Minibinder variants against a bacterial HI0074 family nucleotidyltransferase substrate binding protein

Target, the HI0074 family protein: MKSKDIRWVQRFSNFNKALDKLEEAVSRIQEDYPIDKEGNIADDQFLDDILKEGLIQRFEYTHELAWNVMKDFLIHAGNTNIFGSKDASREAFSAGLIENGEIWMDMIKSRSKTSHTYNEETADEIFFKIMNQYIQEFIQFRDKMQEVKCNN

Starting binder, 76 residues: MSEGERERRERVKREIRRVLRRLRRAAAAVFRAFGRFREEERRGGAGLAEADRELERRLEEIWAAWERLFDLAAML

The predicted pose of the binder on its target:
Amino acid sequence: MKSKDIRWVQRFSNFNKALDKLEEAVSRIQEDYPIDKEGNIADDQFLDDILKEGLIQRFEYTHELAWNVMKDFLIHAGNTNIFGSKDASREAFSAGLIENGEIWMDMIKSRSKTSHTYNEETADEIFFKIMNQYIQEFIQFRDKMQEVKCNN
Amino acid sequence: MSEGERERRERVKREIRRVLRRLRRAAAAVFRAFGRFREEERRGGAGLAEADRELERRLEEIWAAWERLFDLAAML
Repeated sequence: MKSKDIRWVQRFSNFNKALDKLEEAVSRIQEDYPIDKEGNIADDQFLDDILKEGLIQRFEYTHELAWNVMKDFLIHAGNTNIFGSKDASREAFSAGLIENGEIWMDMIKSRSKTSHTYNEETADEIFFKIMNQYIQEFIQFRDKMQEVKCNN
Repeated sequence: MSEGERERRERVKREIRRVLRRLRRAAAAVFRAFGRFREEERRGGAGLAEADRELERRLEEIWAAWERLFDLAAML
């Protein structure tokens, strides 16, 4: 059985594609649209709203794929306590797949905020966290899972 | 800003709004595809490969819409 036929490895491939696209979006925003002291993009409120909404959507798929990679890997390794993204993140931290469990829990809170209450203040907060915290956590997770994949 | 440039920017903004509506529908489809994958998993996995390909297809659609959005934003 080839490693790409293992469920978490197949999911990891989609996560890598999503993270590449998220990284690309972050880089384009930083390069083309300087962020001011207040954390706003450019002088156009319409453009600011649009870019933030689009980035947040990319974050949502990337996070969904990431915790499903955690779940698929942990189930493959024999863990039966994975019922959702919180469980997956806790068990991933315990297994050493991620180092900053609190940031991953904060991602879950951010996902919940966009589902229940979405306004300009919430969007600005989440956008700032994606640009400055979450992207680095996804990169560290990718690097760890790539290491795990290569050692099998 | 000239009247002509204002009109051009409004045309670009209208197109961006159209792409955003497509993005929102595509995002819902991606999450439904995740749901179908979990359903196949519960049923013993006979359709997992097909569900995974459907998810990949939906992701490709949403990434293409994002690329379109960035291209349009750069025109502003």

The binder's two helices lay across a mostly helical site. On the target, F46, I50 and L51 formed a nonpolar patch at one end, Y61 and L65 lay toward the middle, and R7 and R11 marked the other end. Helix 1 ran past the target's acidic E53, E60 and E64, and helix 2 past its basic K17, K21, R28 and R58.

All structures and binding changes here were computed predictions, not observations. Each trial changed binder residues in the baseline, the best design up to that point, and only an improvement replaced it.

1. E56Y and L59F, both in helix 2, were predicted to impair binding. Tyrosine rested against target K17 but could not keep the glutamate's salt bridge to it. F59 retained target L65 and also reached Y61. The extra packing may not have repaid the lost charge pair, although the changes were not separated.

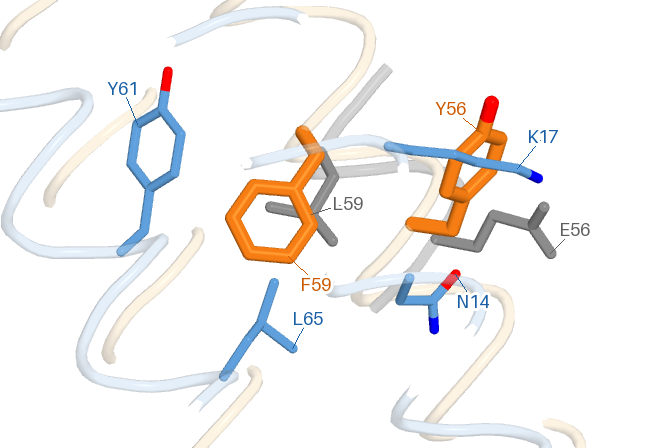
L59F and E56Y, with old side chains in gray, new ones in orange, and target N14, K17, Y61 and L65 in blue. The close-ups each come from a single predicted structure, whose polar contacts are dashed; some don't hold up in repeat predictions, and the text doesn't count them.

2. Together, W66Q, E67R and A73F were predicted to impair binding severely. In helix 2, W66 had covered target A25, G54, L55 and R58; glutamine kept only R58 of these, hydrogen bonding to it and Y61. R67 replaced salt bridges to target K21, R28 and R58 with a like charge near K21. F73 traded a backbone hydrogen bond to target Y33 for contact with L47, I50 and L51. No single change could be blamed.

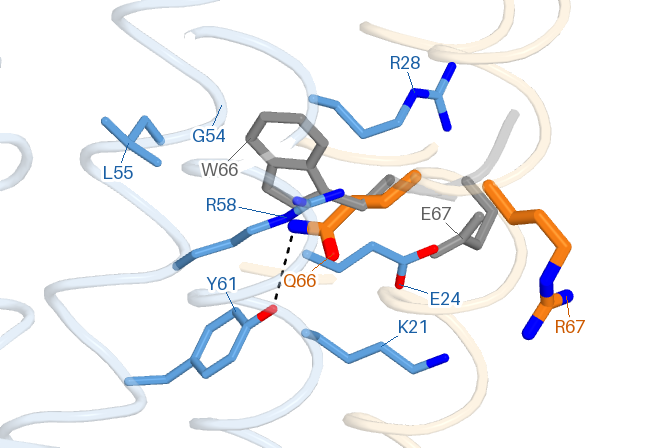
W66Q and E67R beside target K21, R28, G54, L55, R58 and Y61.

3. The combination K13Y, D52Q and L55W was predicted to impair binding. Y13 stayed on target F46 and added a hydrogen bond to D44, position 52 remained peripheral, and W55 settled against target L65. Elsewhere, binder F34 lost that same leucine and binder E56 lost its salt bridge to target K17, which may have outweighed the gains.

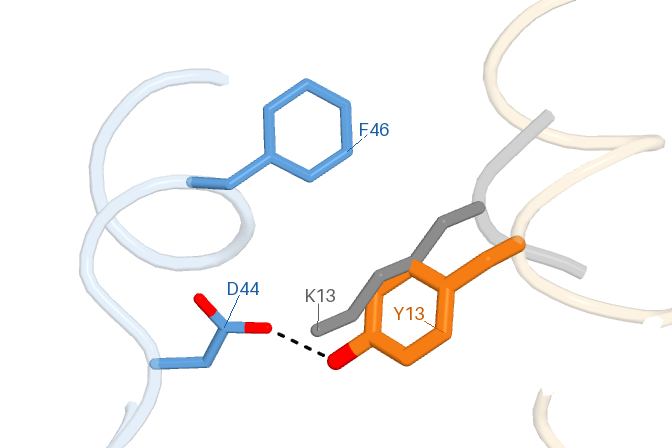
K13Y with target D44 and F46.

4. F34R with E67N was predicted to impair binding greatly. F34 in helix 1 had lain against target E64 and L65, while E67 had paired with the target's basic residues. The variant could not be placed reliably, so its contacts were unknown and the cause stayed open.

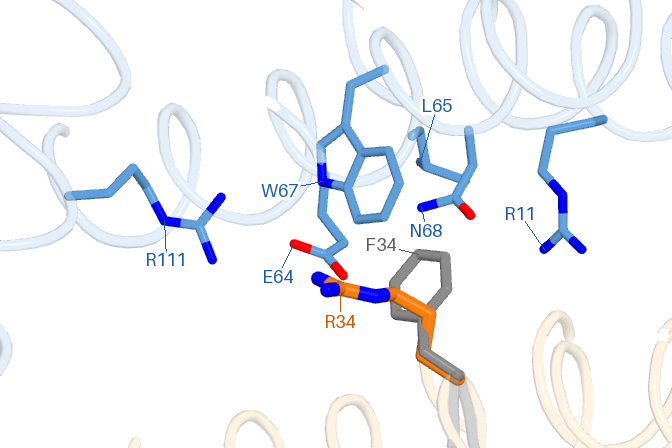
F34R, laid onto the baseline's pose, near target R11, E64 and L65.

5. A27W, in helix 1, was predicted to impair binding. Tryptophan kept the alanine's contact with target Y61 and added a hydrogen bond to target E60. Meanwhile Y61 lost binder F31 and gained binder W63, suggesting that the bulky ring disturbed its neighbors' packing.

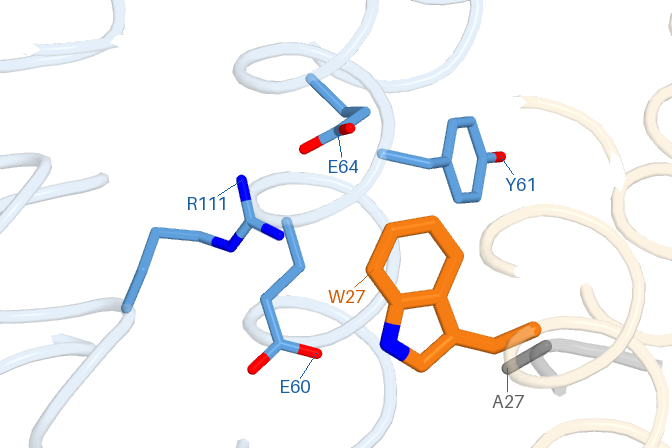
A27W among target E60, Y61, E64 and R111.

6. F37V, also in helix 1, was predicted to improve binding greatly. Phenylalanine had pressed against target R7 and R11, which valine only grazed, and binder E41 gained a salt bridge to R11. The smaller side chain plausibly left that arginine room to reach an acidic partner. Some contacts lapsed, including the bridge from binder E56 to target K17. F37V was carried into the baseline.

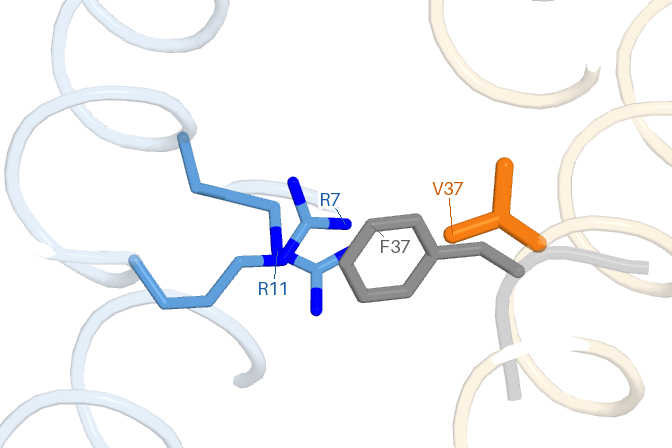
F37V next to target R7 and R11.

7. I16E was predicted to impair binding. This helix 1 position touched target F46 and I50 both before and after. The likely cost was holding a carboxylate, which favors water, against a nonpolar patch.

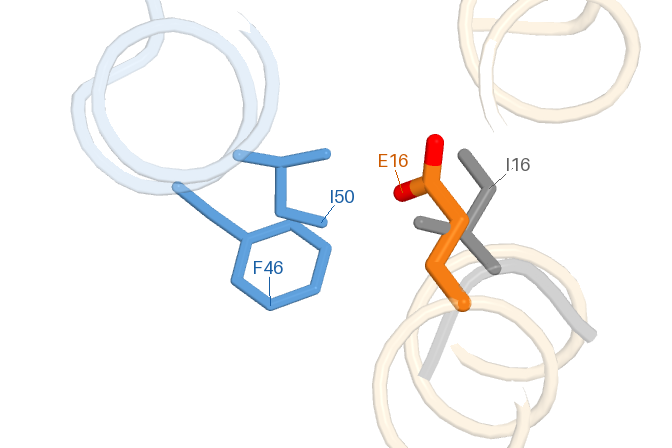
I16E facing target F46 and I50.

8. With E67K, predicted binding was essentially unchanged. The glutamate's salt bridges to target K21 and R28 disappeared, and lysine only brushed target R58. Relief from the like charge of target E24 may have offset the loss, or the bridges may have been worth little. The baseline kept E67.

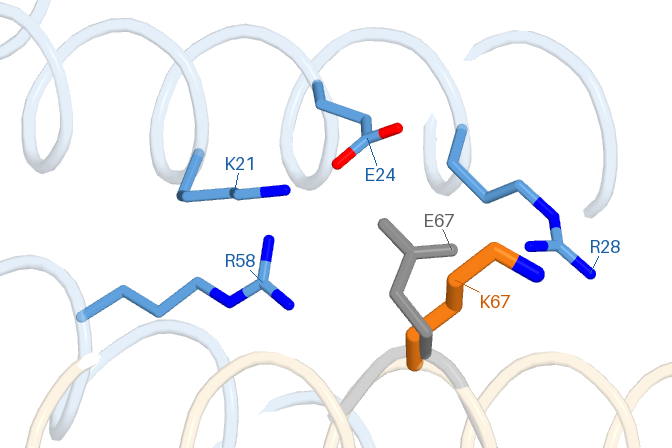
E67K near target K21, E24, R28 and R58.

9. R24K, F31W and L59W were jointly predicted to impair binding. K24 did not maintain the arginine's salt bridge to target E53. Position 31 moved from target Y61 to E60 and E64, and although W59 stayed on Y61, binder I62 lost it. The larger rings may have fitted poorly around this tyrosine, but their effect was not isolated.

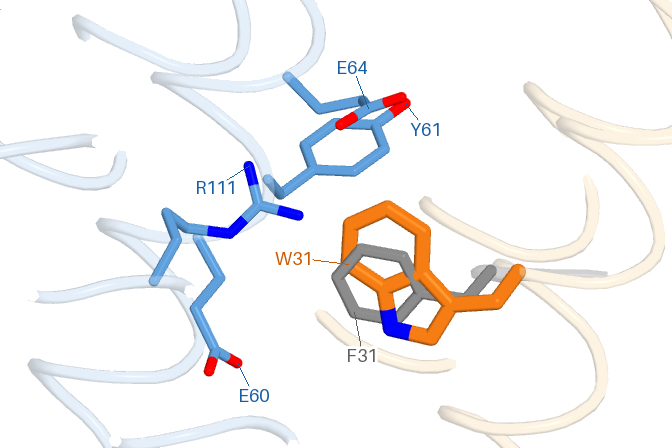
F31W with target E60, Y61, E64 and R111.

10. Combining V30A, F34L and E60D was predicted to impair binding. A30 still met target Y61, while L34 kept target E64 but exchanged L65 for R11. Binder position 60 lost only a faint contact with target K17. Reduced nonpolar bulk in helix 1 could have contributed, as could salt bridges lost elsewhere to target K71 and R28.

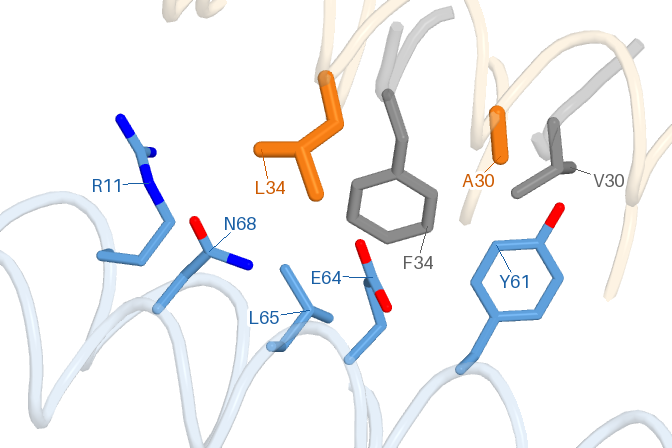
F34L and V30A beside target R11, Y61, E64 and L65.

11. The helix 2 changes L48Y, L59M and E67D were predicted to impair binding. Y48 added hydrogen bonds to target R7 and R11, while binder D52 lost its salt bridge to R7 and replaced binder E41 at R11. M59 shifted from target Y61 to L65, and D67 paired with target K21 and R58 instead of K21 and R28. Tyrosine may have disrupted the pairing around the arginines.

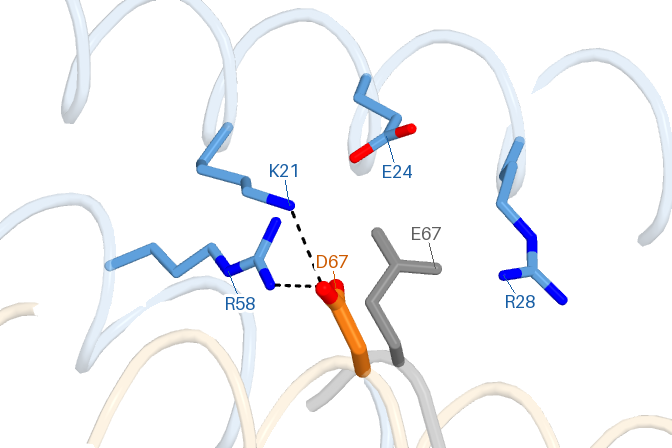
E67D among target K21, E24, R28 and R58.

12. As a set, W63K, E67D and F70L were predicted to impair binding. W63 had spanned target K17, A18 and K21; lysine lost A18 and brought positive charge close to K17. D67 bridged only to target K21, and L70 no longer reached target I29 or L51. Removing two broad aromatic faces from helix 2 was a plausible cause.

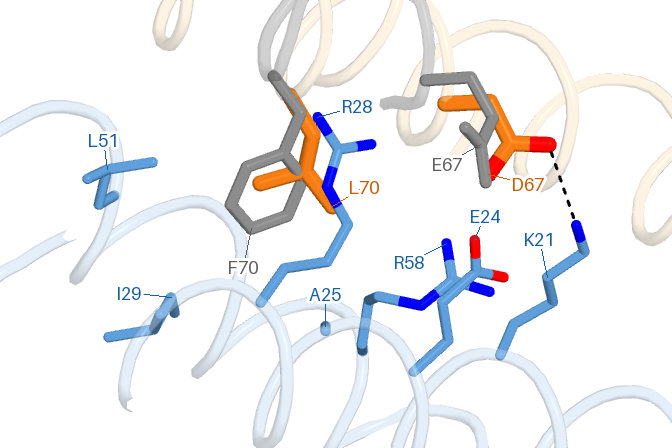
F70L and E67D with target K21, A25, R28, I29 and L51.

13. L23A paired with E67D was predicted to improve binding. L23 in helix 1 had scarcely reached target Q57, and alanine made no lasting contact. The shorter acid at 67 kept target K21 and exchanged R28 for R58. Binder W66 shifted toward target I50 and E53, and binder K13 gained a salt bridge to target D44. E67D had also appeared in two impaired variants, so it could not take the credit alone. Both changes entered the baseline.

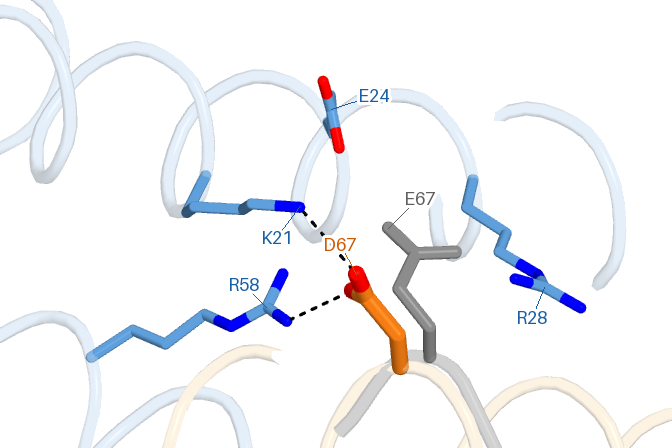
E67D beside target K21, E24, R28 and R58.

14. K13L and R24K left predicted binding about the same. Leucine stayed on target F46 without the lysine's salt bridge to D44, and K24 let go of target E53. Both helix 1 charge pairs therefore seemed dispensable. Neither change was kept.

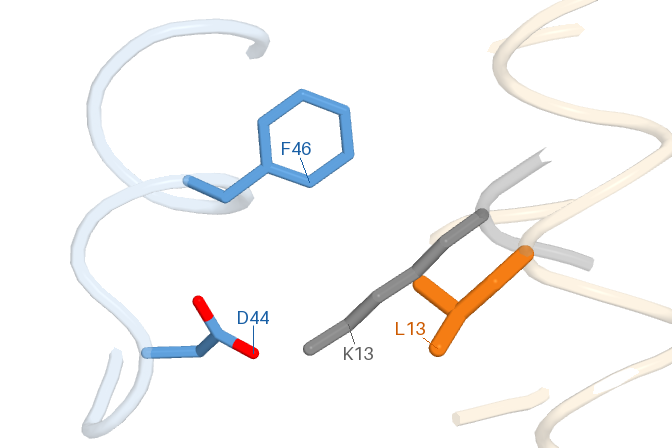
K13L near target D44 and F46.

15. Together, A27K, I62A and W66T were predicted to improve binding. K27 stretched along target Q57 and Y61 and formed a salt bridge with E60, a good match for a flexible chain with a charged tip. A62 still touched target Y61. T66 gave up the tryptophan's contacts with target I50, E53, G54 and Q57 for a hydrogen bond to R58. Binder F31 also gained target E60 and E64. The individual contributions were unresolved, and all three changes joined the baseline.

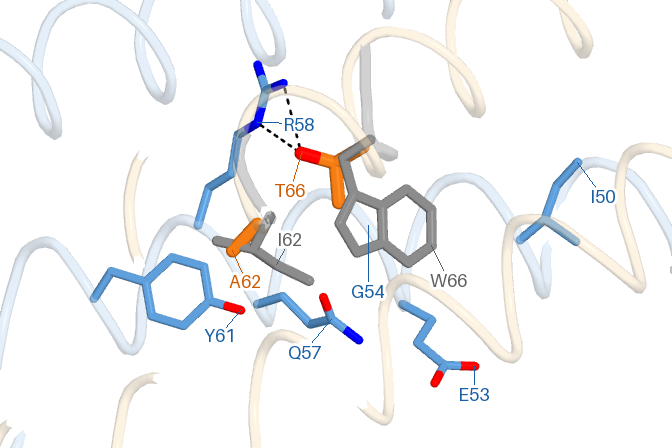
W66T and I62A with target I50, E53, G54, Q57, R58 and Y61.

16. R38E made no appreciable difference to predicted binding. The salt bridge from helix 1 to target E64 vanished and glutamate found no stable partner, suggesting that this pair added little. The baseline retained R38.

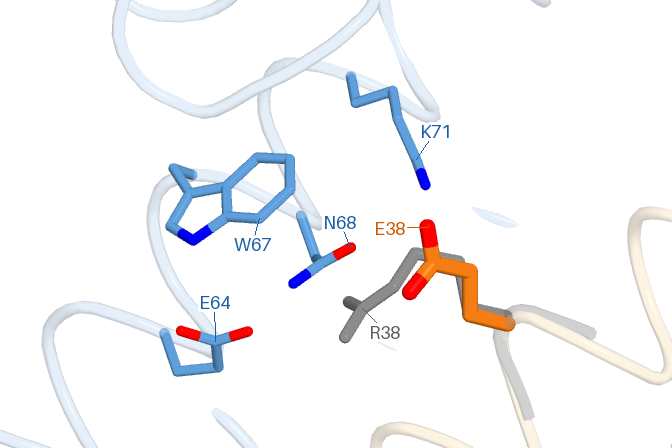
R38E near target E64, W67, N68 and K71.

17. After L69I, predicted binding stayed about level. Leucine in helix 2 had only skimmed target I50 and G54. Isoleucine sat more firmly on I50, apparently too small a gain to matter, and was not adopted.

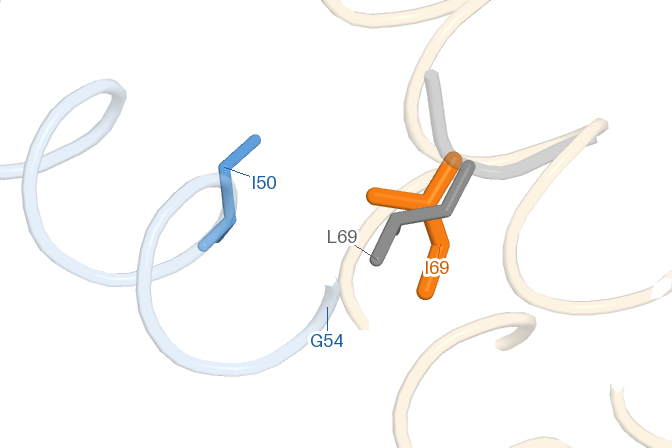
L69I beside target I50 and G54.

The best design came from trial 15 and carried L23A, A27K, F37V, I62A, W66T and E67D. These were predicted to improve binding greatly over the start, with a confidently modelled interface.

Final binder: MSEGERERRERVKREIRRVLRRARRAKAAVFRAFGRVREEERRGGAGLAEADRELERRLEEAWAATDRLFDLAAML

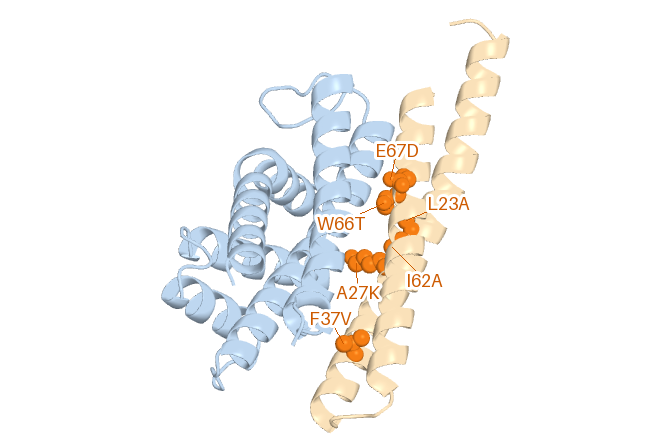
The final complex, with the target in pale blue, the binder in pale orange and side chains that differ from the start as orange spheres.

Overall, the predictions favored nonpolar packing along both helices: binder I16 on target F46 and I50, binder F31 and F34 across target Y61, E64 and L65, binder W63 on target K17, A18 and K21, and binder F70 on target A25 and L51. Of these, only I16 was tested alone. The clearest gain came from a small side chain at 37, with binder acids pairing with target R7 and R11. In combinations, the predictions also favored lysine at 27 facing target E60, small residues at 23, 62 and 66, and aspartate at 67. Salt bridges from 13, 24, 38 and even 67 appeared expendable. The predictions argued against an acid at 16, tryptophan at 27 and, less certainly, larger rings at 31 and 59 around target Y61.